Scientist: An arginine in the target site offers both its backbone and its long side chain to a nanobody. The target is an (S)-ureidoglycine aminohydrolase cupin domain-containing protein from Oceanospirillales.

Target sequence: MSSTKIIDFKKSTVSPAVSVVDAERRISGAPEQSLQNIYAAESQKLLSGTWSSEIGKWSVDYSHRHEFCYLVHGHIVLTDEDGEESTFKAGDAFVIPVGFKGSWEVIEPVTKYYVIYNTP

Starting nanobody: EVQLVESGGGLVQAGGSLRLSCVASGITSLSFLMAWYRQPPGNERDWVATILGDSTNYADSVKGRFTVSRDNAKNTLYLQMNSLEPEDTATYYCWDFNRDIWGQGTLVTVSS

Here is the predicted structure of the unmutated complex.
């Protein structure tokens, strides 16, 4: 029986997928984004990896998932439906709980580590 | 309003094939990460297949039998299901990662 191994993000061979934020969600800019979905477990309910974005702003709707984020680089502002802003920079951690709606704004190009738990 | 609509489900005998479609409306392009899930009767929703850019991944139970693909010009995600088994009976859902939206599902019933 082989042992379960640690997944080290720095050693990942997962190729980044690159795309521009979806056109209908853009509020300002057309930031290029990159995703490495490095680890998946629990029948893909648990996802973890890295994500980056250039400067821009777009709308979000977290109807079916919780997301833990840790910012490696950059500066962002999350704004909820009431207009309340939450500002995060490199070294900060936060959770976007299921039900959150609002916007993501990238003030300085950002890289984050994430853990997503899907709740369909 | 952005919607995903699955179709192509139905009753099929074991060993048969079906092709499911997931058509997106209200958007200009699918997310770079799209997935298929299924919910067998009385069970939780299980992952089936993921397409991320040009890369595809499959649950062990469907590997070699199912193929996920997309047609970006039609905003459509496909699931080709071959060599169907009774255990493949489920409601099949598509999921758009960026938008965190799910379709309403299409039922596949595989009779023995």
């Amino acid at each position: 029986m082989s042992s379960t191994k640690i997944i080290d993000f720095k050693k990942s061979t997962v190729s980044p997928a690159v795309s521009v934020v979806d056109a209908e969600r853009r509020i300002s800019g057309a930031p290029e984004q990159s995703l490495q979905n490095i680890y998946a477990a629990e029948s893909q309910k648990l996802l973890s990896g890295t994500w980056s974005s250039e400067i821009g702003k777009w709308s979000v709707d977290y109807s079916h998932r919780h997301e833990f984020c840790y910012l490696v680089h950059g500066h962002i502002v999350l704004t909820d439906e009431d207009g309340e802003e939450s500002t995060f920079k490199a070294g900060d951690a936060f959770v976007i709980p299921v039900g959150f709606k609002g916007s993501w704004e990238v003030i300085e190009p950002v890289t984050k580590y994430y853990v997503i738990y899907n709740t369909p | 309003e952005v919607q995903l609509v699955e179709s192509g489900g139905g009753l099929v005998q074991a060993g048969g094939s079906l092709r499911l479609s997931c058509v997106a409306s209200g958007i200009t392009s699918l997310s770079f990460l799209m997935a298929w899930y299924r919910q067998p009767p009385g069970n939780e929703r299980d992952w089936v297949a993921t397409i991320l850019g040009d890369s595809t991944n499959y649950a062990d139970s469907v590997k070699g039998r199912f193929t996920v693909s997309r047609d970006n010009a039609k905003n459509t995600l496909y699931l080709q299901m071959n060599s169907l088994e009774p255990e493949d009976t489920a409601t099949y859902y598509c999921w758009d990662f960026n938008r965190d939206i799910w379709g309403q599902g299409t039922l596949v019933t595989v009779s023995s």

Numbering runs sequentially along each chain, without an antibody scheme. How should we read the effects of substitutions?

Colleague: The structures and outcomes all come from a model, so they are plausible predictions that no measurement has verified. Each variant is compared with the reference, the best design so far.

Scientist: What does p.Asp100Glu do in the binder's CDR3?

Colleague: It is predicted to be strongly deleterious. Asp100 hydrogen-bonds to the backbone of target Ser63, His64 and Arg65, whereas the variant has no reliable pose. The charge is unchanged, so the extra length probably spoils the fit.

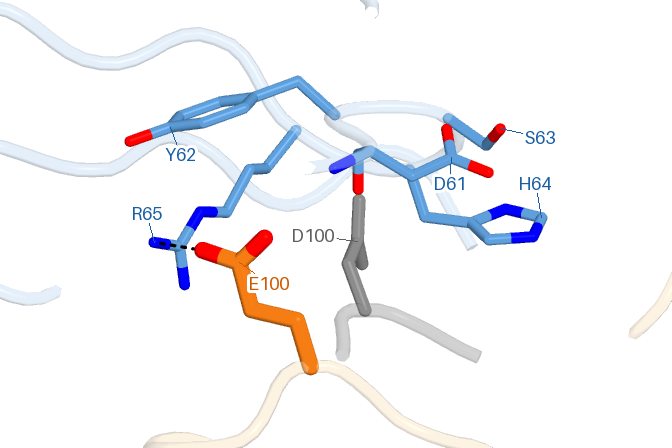
Close-up of p.Asp100Glu by target Ser63, His64 and Arg65, with the old side chain gray, the new one orange and target residues blue. Each close-up shows one of several predicted models, with close polar atoms joined by dashes; the discussion ignores those that don't recur across predictions.

Scientist: And p.Phe97Met, in the same loop?

Colleague: It is predicted to diminish binding sharply. Phe97 rests against target Leu35, Leu47 and Ile116, and its backbone hydrogen-bonds to Arg65. Flexible methionine may be a poor substitute for a flat ring here, and its placement is uncertain.

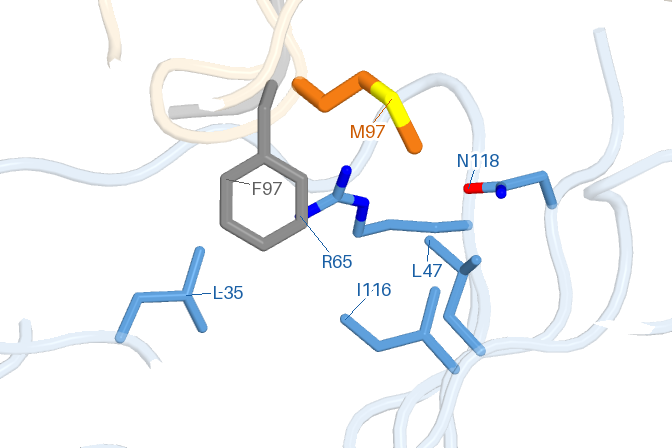
Close-up of p.Phe97Met with target Leu35, Leu47, Arg65 and Ile116.

Scientist: What about p.Asn98Leu, next door?

Colleague: That is predicted to be deleterious. Asn98 only grazes target Asp22, Arg25 and Arg65, yet the variant lacks a dependable pose. Leucine may suit those charged surroundings poorly.

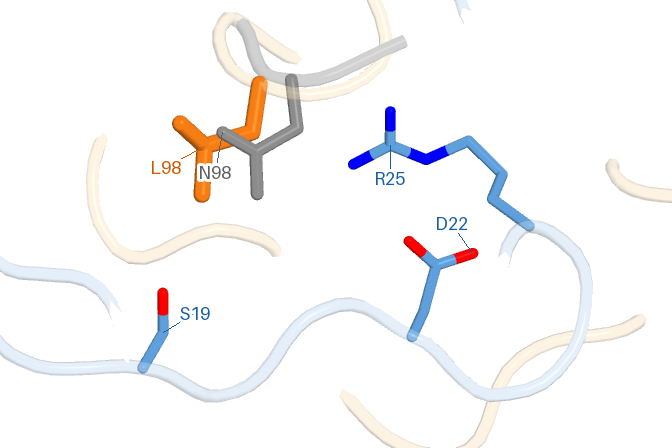
Close-up of p.Asn98Leu with target Ser19, Asp22 and Arg25.

Scientist: How does p.Arg99Leu fare?

Colleague: It is predicted to diminish binding greatly. Arg99 in CDR3 forms salt bridges with target Asp22 and Glu24, despite the like charge of Arg25 nearby. Leucine cannot pair with those acids, and the model finds no convincing pose.

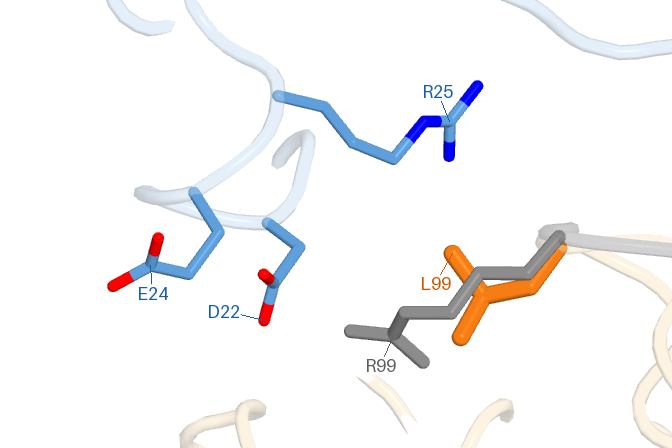
Close-up of p.Arg99Leu with target Asp22, Glu24 and Arg25.

Scientist: What happens with p.Asn57Ser/p.Asp100Ser?

Colleague: The pair is predicted to be beneficial and becomes the reference. In CDR2, Ser57 hydrogen-bonds to target Gln44, where asparagine had no stable contact. Ser100 trades aspartate's contacts for packing on target Asp61 and a hydrogen bond to its backbone.

Elsewhere, binder Tyr37 replaces Arg45 against target Pro120, Leu52 moves from target Ala17 to Leu35, Phe97 gains packing on Arg65, and Trp47 loses a hydrogen bond to target Ser43. Neither substitution can be credited alone.

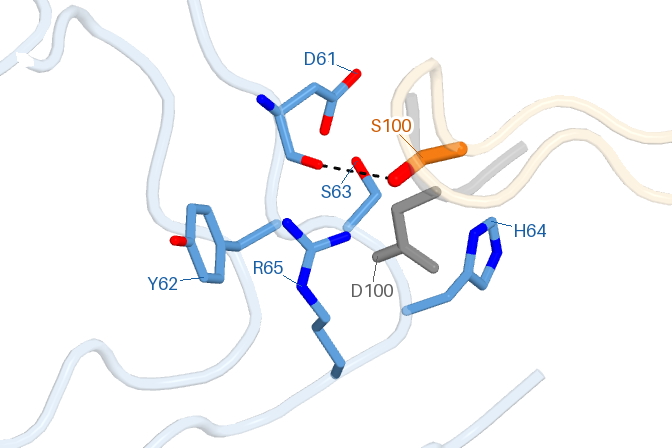
Close-up of p.Asp100Ser with target Asp61, Ser63, His64 and Arg65.

Scientist: From there, what does p.Phe97Gly/p.Ser100Asn do?

Colleague: It is predicted to be severely deleterious, with no trustworthy pose. Glycine removes the ring lying on target Arg65 and Ile116, while asparagine adds bulk beside Asp61. Either could be responsible.

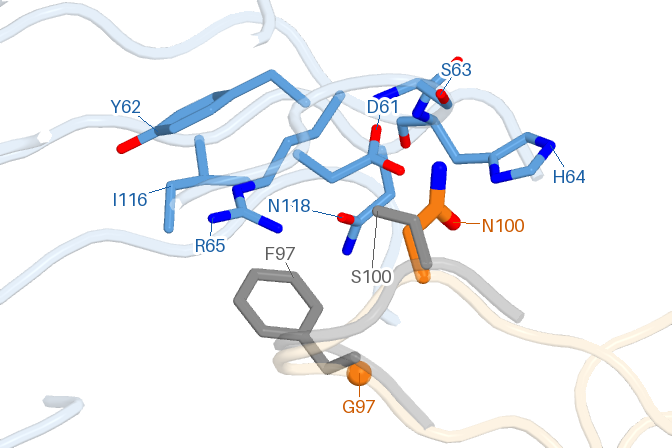
Close-up of p.Phe97Gly/p.Ser100Asn, laid onto the earlier design's pose, with target Asp61, Arg65 and Ile116.

Scientist: And p.Ser100Glu?

Colleague: It is predicted to diminish binding heavily, again leaving the pose unresolved. Serine fits against target Asp61, where glutamate would bring a like charge. Since glutamate also fares worse than aspartate, length probably matters too.

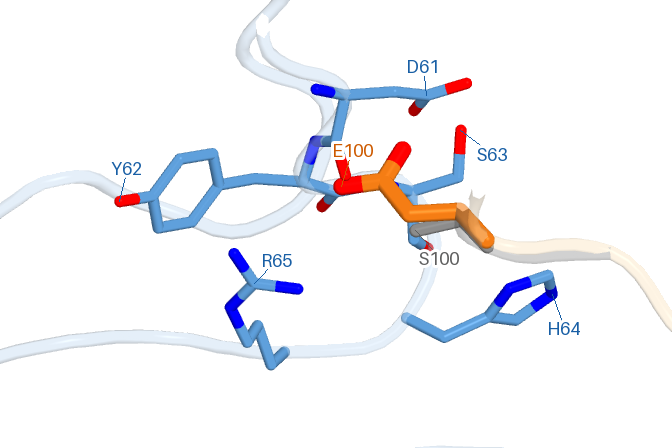
Close-up of p.Ser100Glu, laid onto the earlier design's pose, with target Asp61, His64 and Arg65.

Scientist: What about p.Leu33Phe in CDR1?

Colleague: It is predicted to boost binding and is carried forward. Leu33 makes no lasting contact, while Phe33 reaches target Leu35 and Leu47. The larger ring probably covers hydrophobic surface that leucine cannot reach.

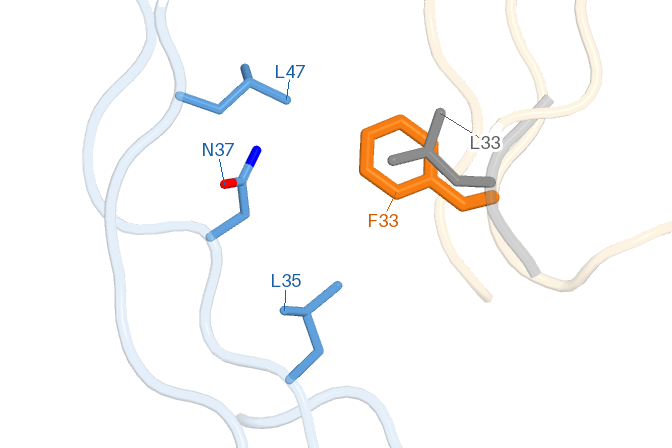
Close-up of p.Leu33Phe with target Leu35, Asn37 and Leu47.

Scientist: How about p.Gly53Asn in CDR2?

Colleague: It is predicted to be neutral, so glycine stays. Gly53 has no consistent contact, and asparagine merely brushes target Ala17 and Val18, apparently too lightly to matter.

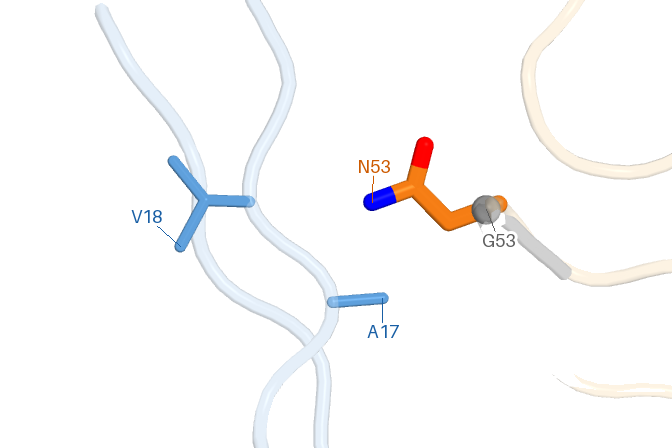
Close-up of p.Gly53Asn with target Ala17 and Val18.

Scientist: What does p.Phe97Leu do?

Colleague: It is predicted to diminish binding. Leucine keeps the backbone hydrogen bond to target Arg65 but loses the packing on Arg65 and Ile116. Together with methionine's result, this suggests that hydrophobicity needs the ring's size and shape here.

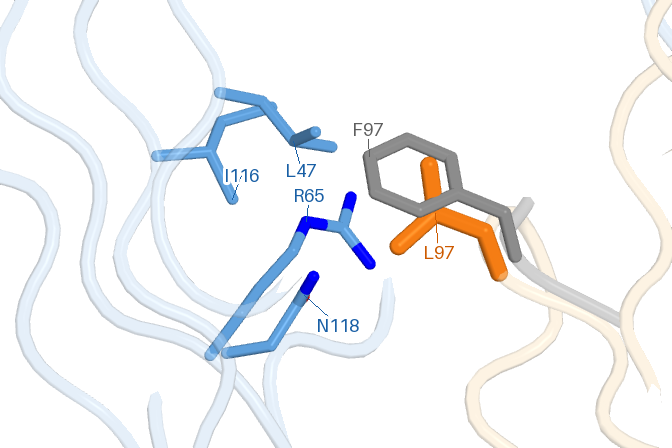
Close-up of p.Phe97Leu with target Leu47, Arg65 and Ile116.

Scientist: And p.Phe97Ile/p.Arg99Lys?

Colleague: Together they are predicted to be highly deleterious. Ile97 likewise retains only the backbone bond. Lys99 keeps the salt bridge to target Asp22, but loses the packing there and the bridge to Glu24. Binder Thr28 gains contact with Glu24, while Ser100 stops packing on Asp61. The two effects cannot be separated.

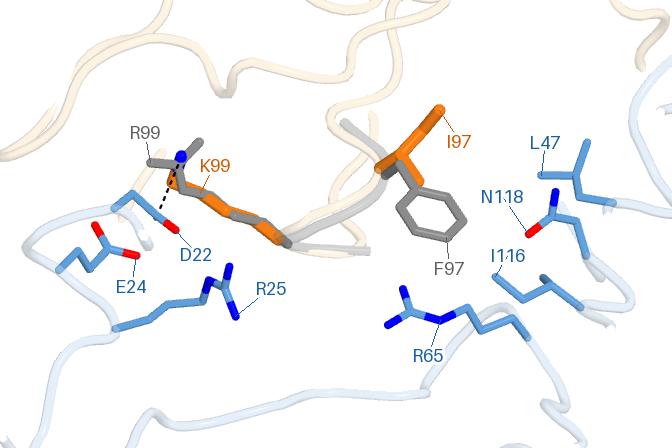
Close-up of p.Phe97Ile/p.Arg99Lys with target Asp22, Glu24, Arg65 and Ile116.

Scientist: What comes of p.Ser31Tyr in CDR1?

Colleague: It is predicted to diminish binding substantially. Serine skims target Asp22, and tyrosine instead skims Ser19 and Leu35. Binder Phe97 gains contact with Leu47, but Arg99 and Ser100 lose their packing on Asp22 and Asp61. The bulky ring may unsettle CDR3.

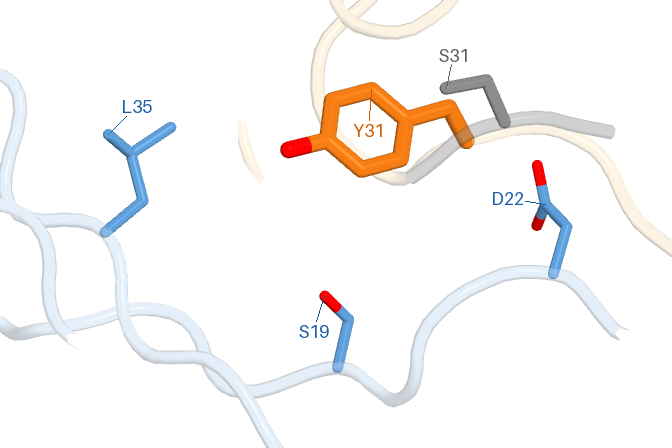
Close-up of p.Ser31Tyr with target Ser19, Asp22 and Leu35.

Scientist: How does p.Arg99Asn compare?

Colleague: It is predicted to be strongly deleterious, and no clear pose emerges. Asparagine is polar but short and uncharged, so it presumably cannot replace the salt bridges to target Asp22 and Glu24.

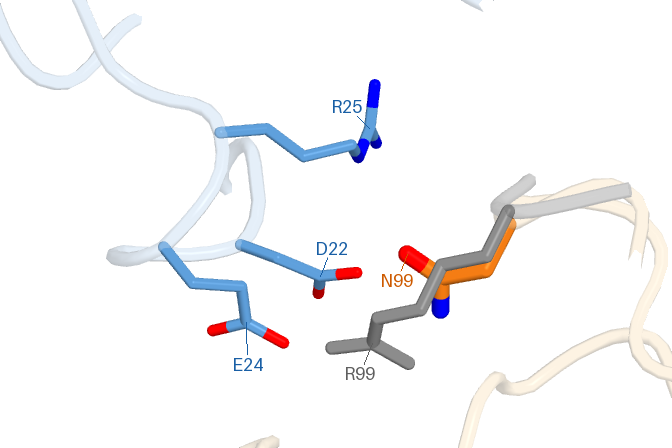
Close-up of p.Arg99Asn with target Asp22, Glu24 and Arg25.

Scientist: And p.Ser31Glu?

Colleague: That is predicted to diminish binding steeply. Serine's faint contact with target Asp22 gives way to a negative charge close to that acid, so repulsion is likely. Alongside tyrosine's result, this suggests a preference for something small and neutral.

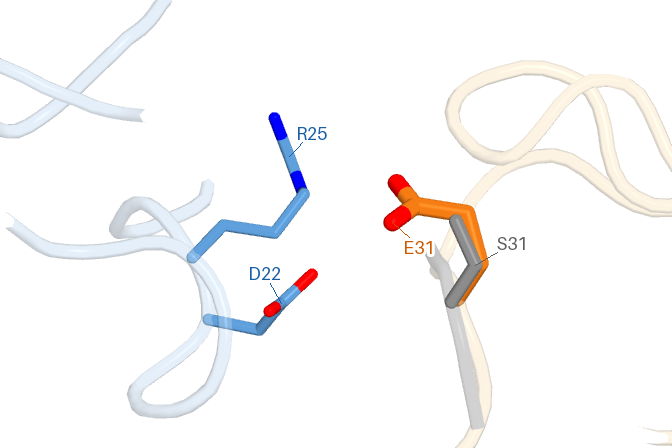
Close-up of p.Ser31Glu with target Asp22 and Arg25.

Scientist: What about p.Asn98Gln/p.Arg99Lys?

Colleague: The combination is predicted to be very deleterious. Gln98 grazes target Asp22 and Arg25 as asparagine does. Lys99 keeps both salt bridges but loses the packing on Asp22, and Ser100 loses its packing on Asp61. Binder Thr28 and Phe97 gain contacts with target Glu24 and Leu47, respectively. Preserving the bridges seems insufficient, though neither substitution is isolated.

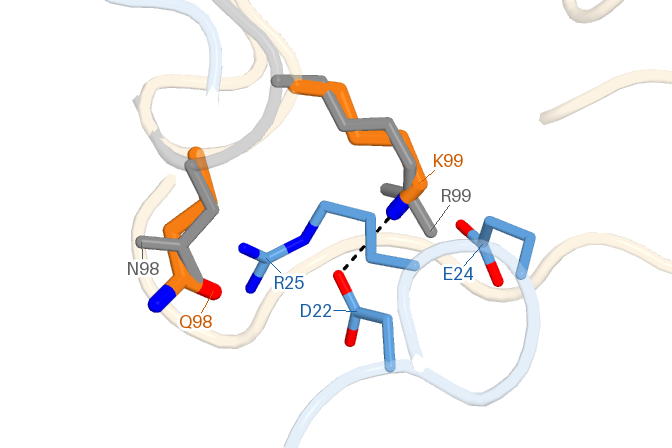
Close-up of p.Asn98Gln/p.Arg99Lys with target Asp22, Glu24 and Arg25.

Scientist: What does p.Phe32Leu do in CDR1?

Colleague: It is predicted to be beneficial and becomes the reference. Phe32 lies against target Ala17, Val18 and Ser19, while leucine touches only Ala17. The contacts do not explain the gain.

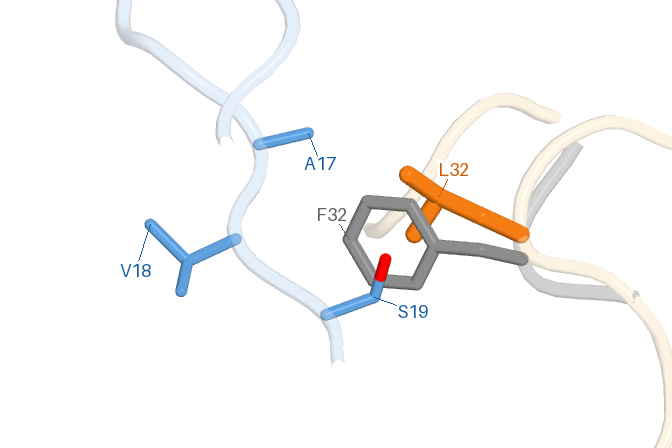
Close-up of p.Phe32Leu with target Ala17, Val18 and Ser19.

Scientist: And p.Asn98Lys?

Colleague: It is predicted to diminish binding. Asparagine lightly touches target Asp22, Arg25 and Asp61, whereas lysine brushes Arg25, Trp51, Asp61 and Arg65. Binder Ile27 also loses contact with target Glu24. Since leucine fares poorly too, asparagine may help shape the loop.

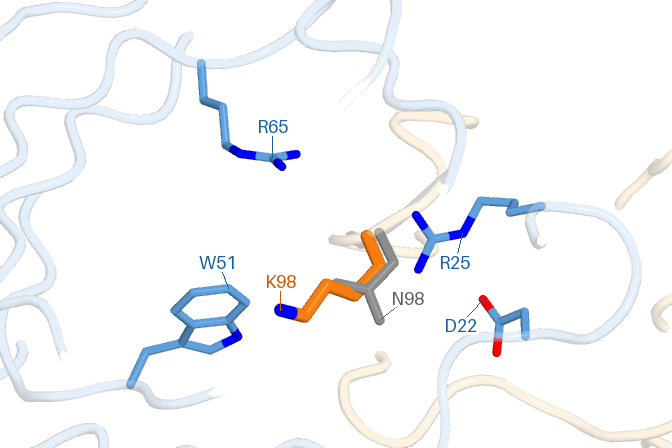
Close-up of p.Asn98Lys with target Asp22, Arg25, Trp51 and Arg65.

Scientist: Which design is best overall?

Colleague: The one carrying p.Phe32Leu/p.Leu33Phe/p.Asn57Ser/p.Asp100Ser. It is predicted to be far better than the start, with a confidently modelled interface.

Final nanobody: EVQLVESGGGLVQAGGSLRLSCVASGITSLSLFMAWYRQPPGNERDWVATILGDSTSYADSVKGRFTVSRDNAKNTLYLQMNSLEPEDTATYYCWDFNRSIWGQGTLVTVSS

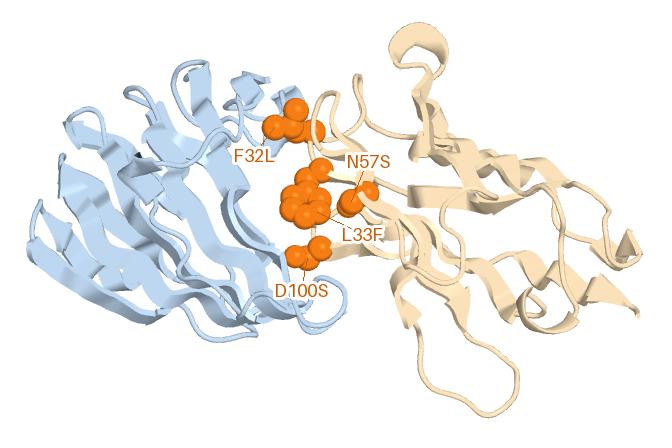
The whole final complex, with the target pale blue, the binder pale orange and side chains that differ from the start as orange spheres.

Scientist: So what does this target want from a binder?

Colleague: The predictions favor a CDR3 with an aromatic Phe97 against target Arg65 and Ile116, Arg99 bridging Asp22 and Glu24, and a small Ser100 by Asp61 and His64. Serine at 100 appears only together with Ser57, whose bond to Gln44 is not among the final contacts.

In CDR1, they favor Phe33 on target Leu47 and the smaller Leu32 on Ala17. Binder Leu52 covers target Leu35 and Asn37, while Tyr37, Trp47, Trp95 and Trp102 supply aromatic packing around target Ser43, Gln44, His64 and Pro120.

They disfavor giving up the binder's ring at 97 or arginine at 99, leucine or lysine in place of Asn98, glutamate at 100, and bulk or negative charge at 31.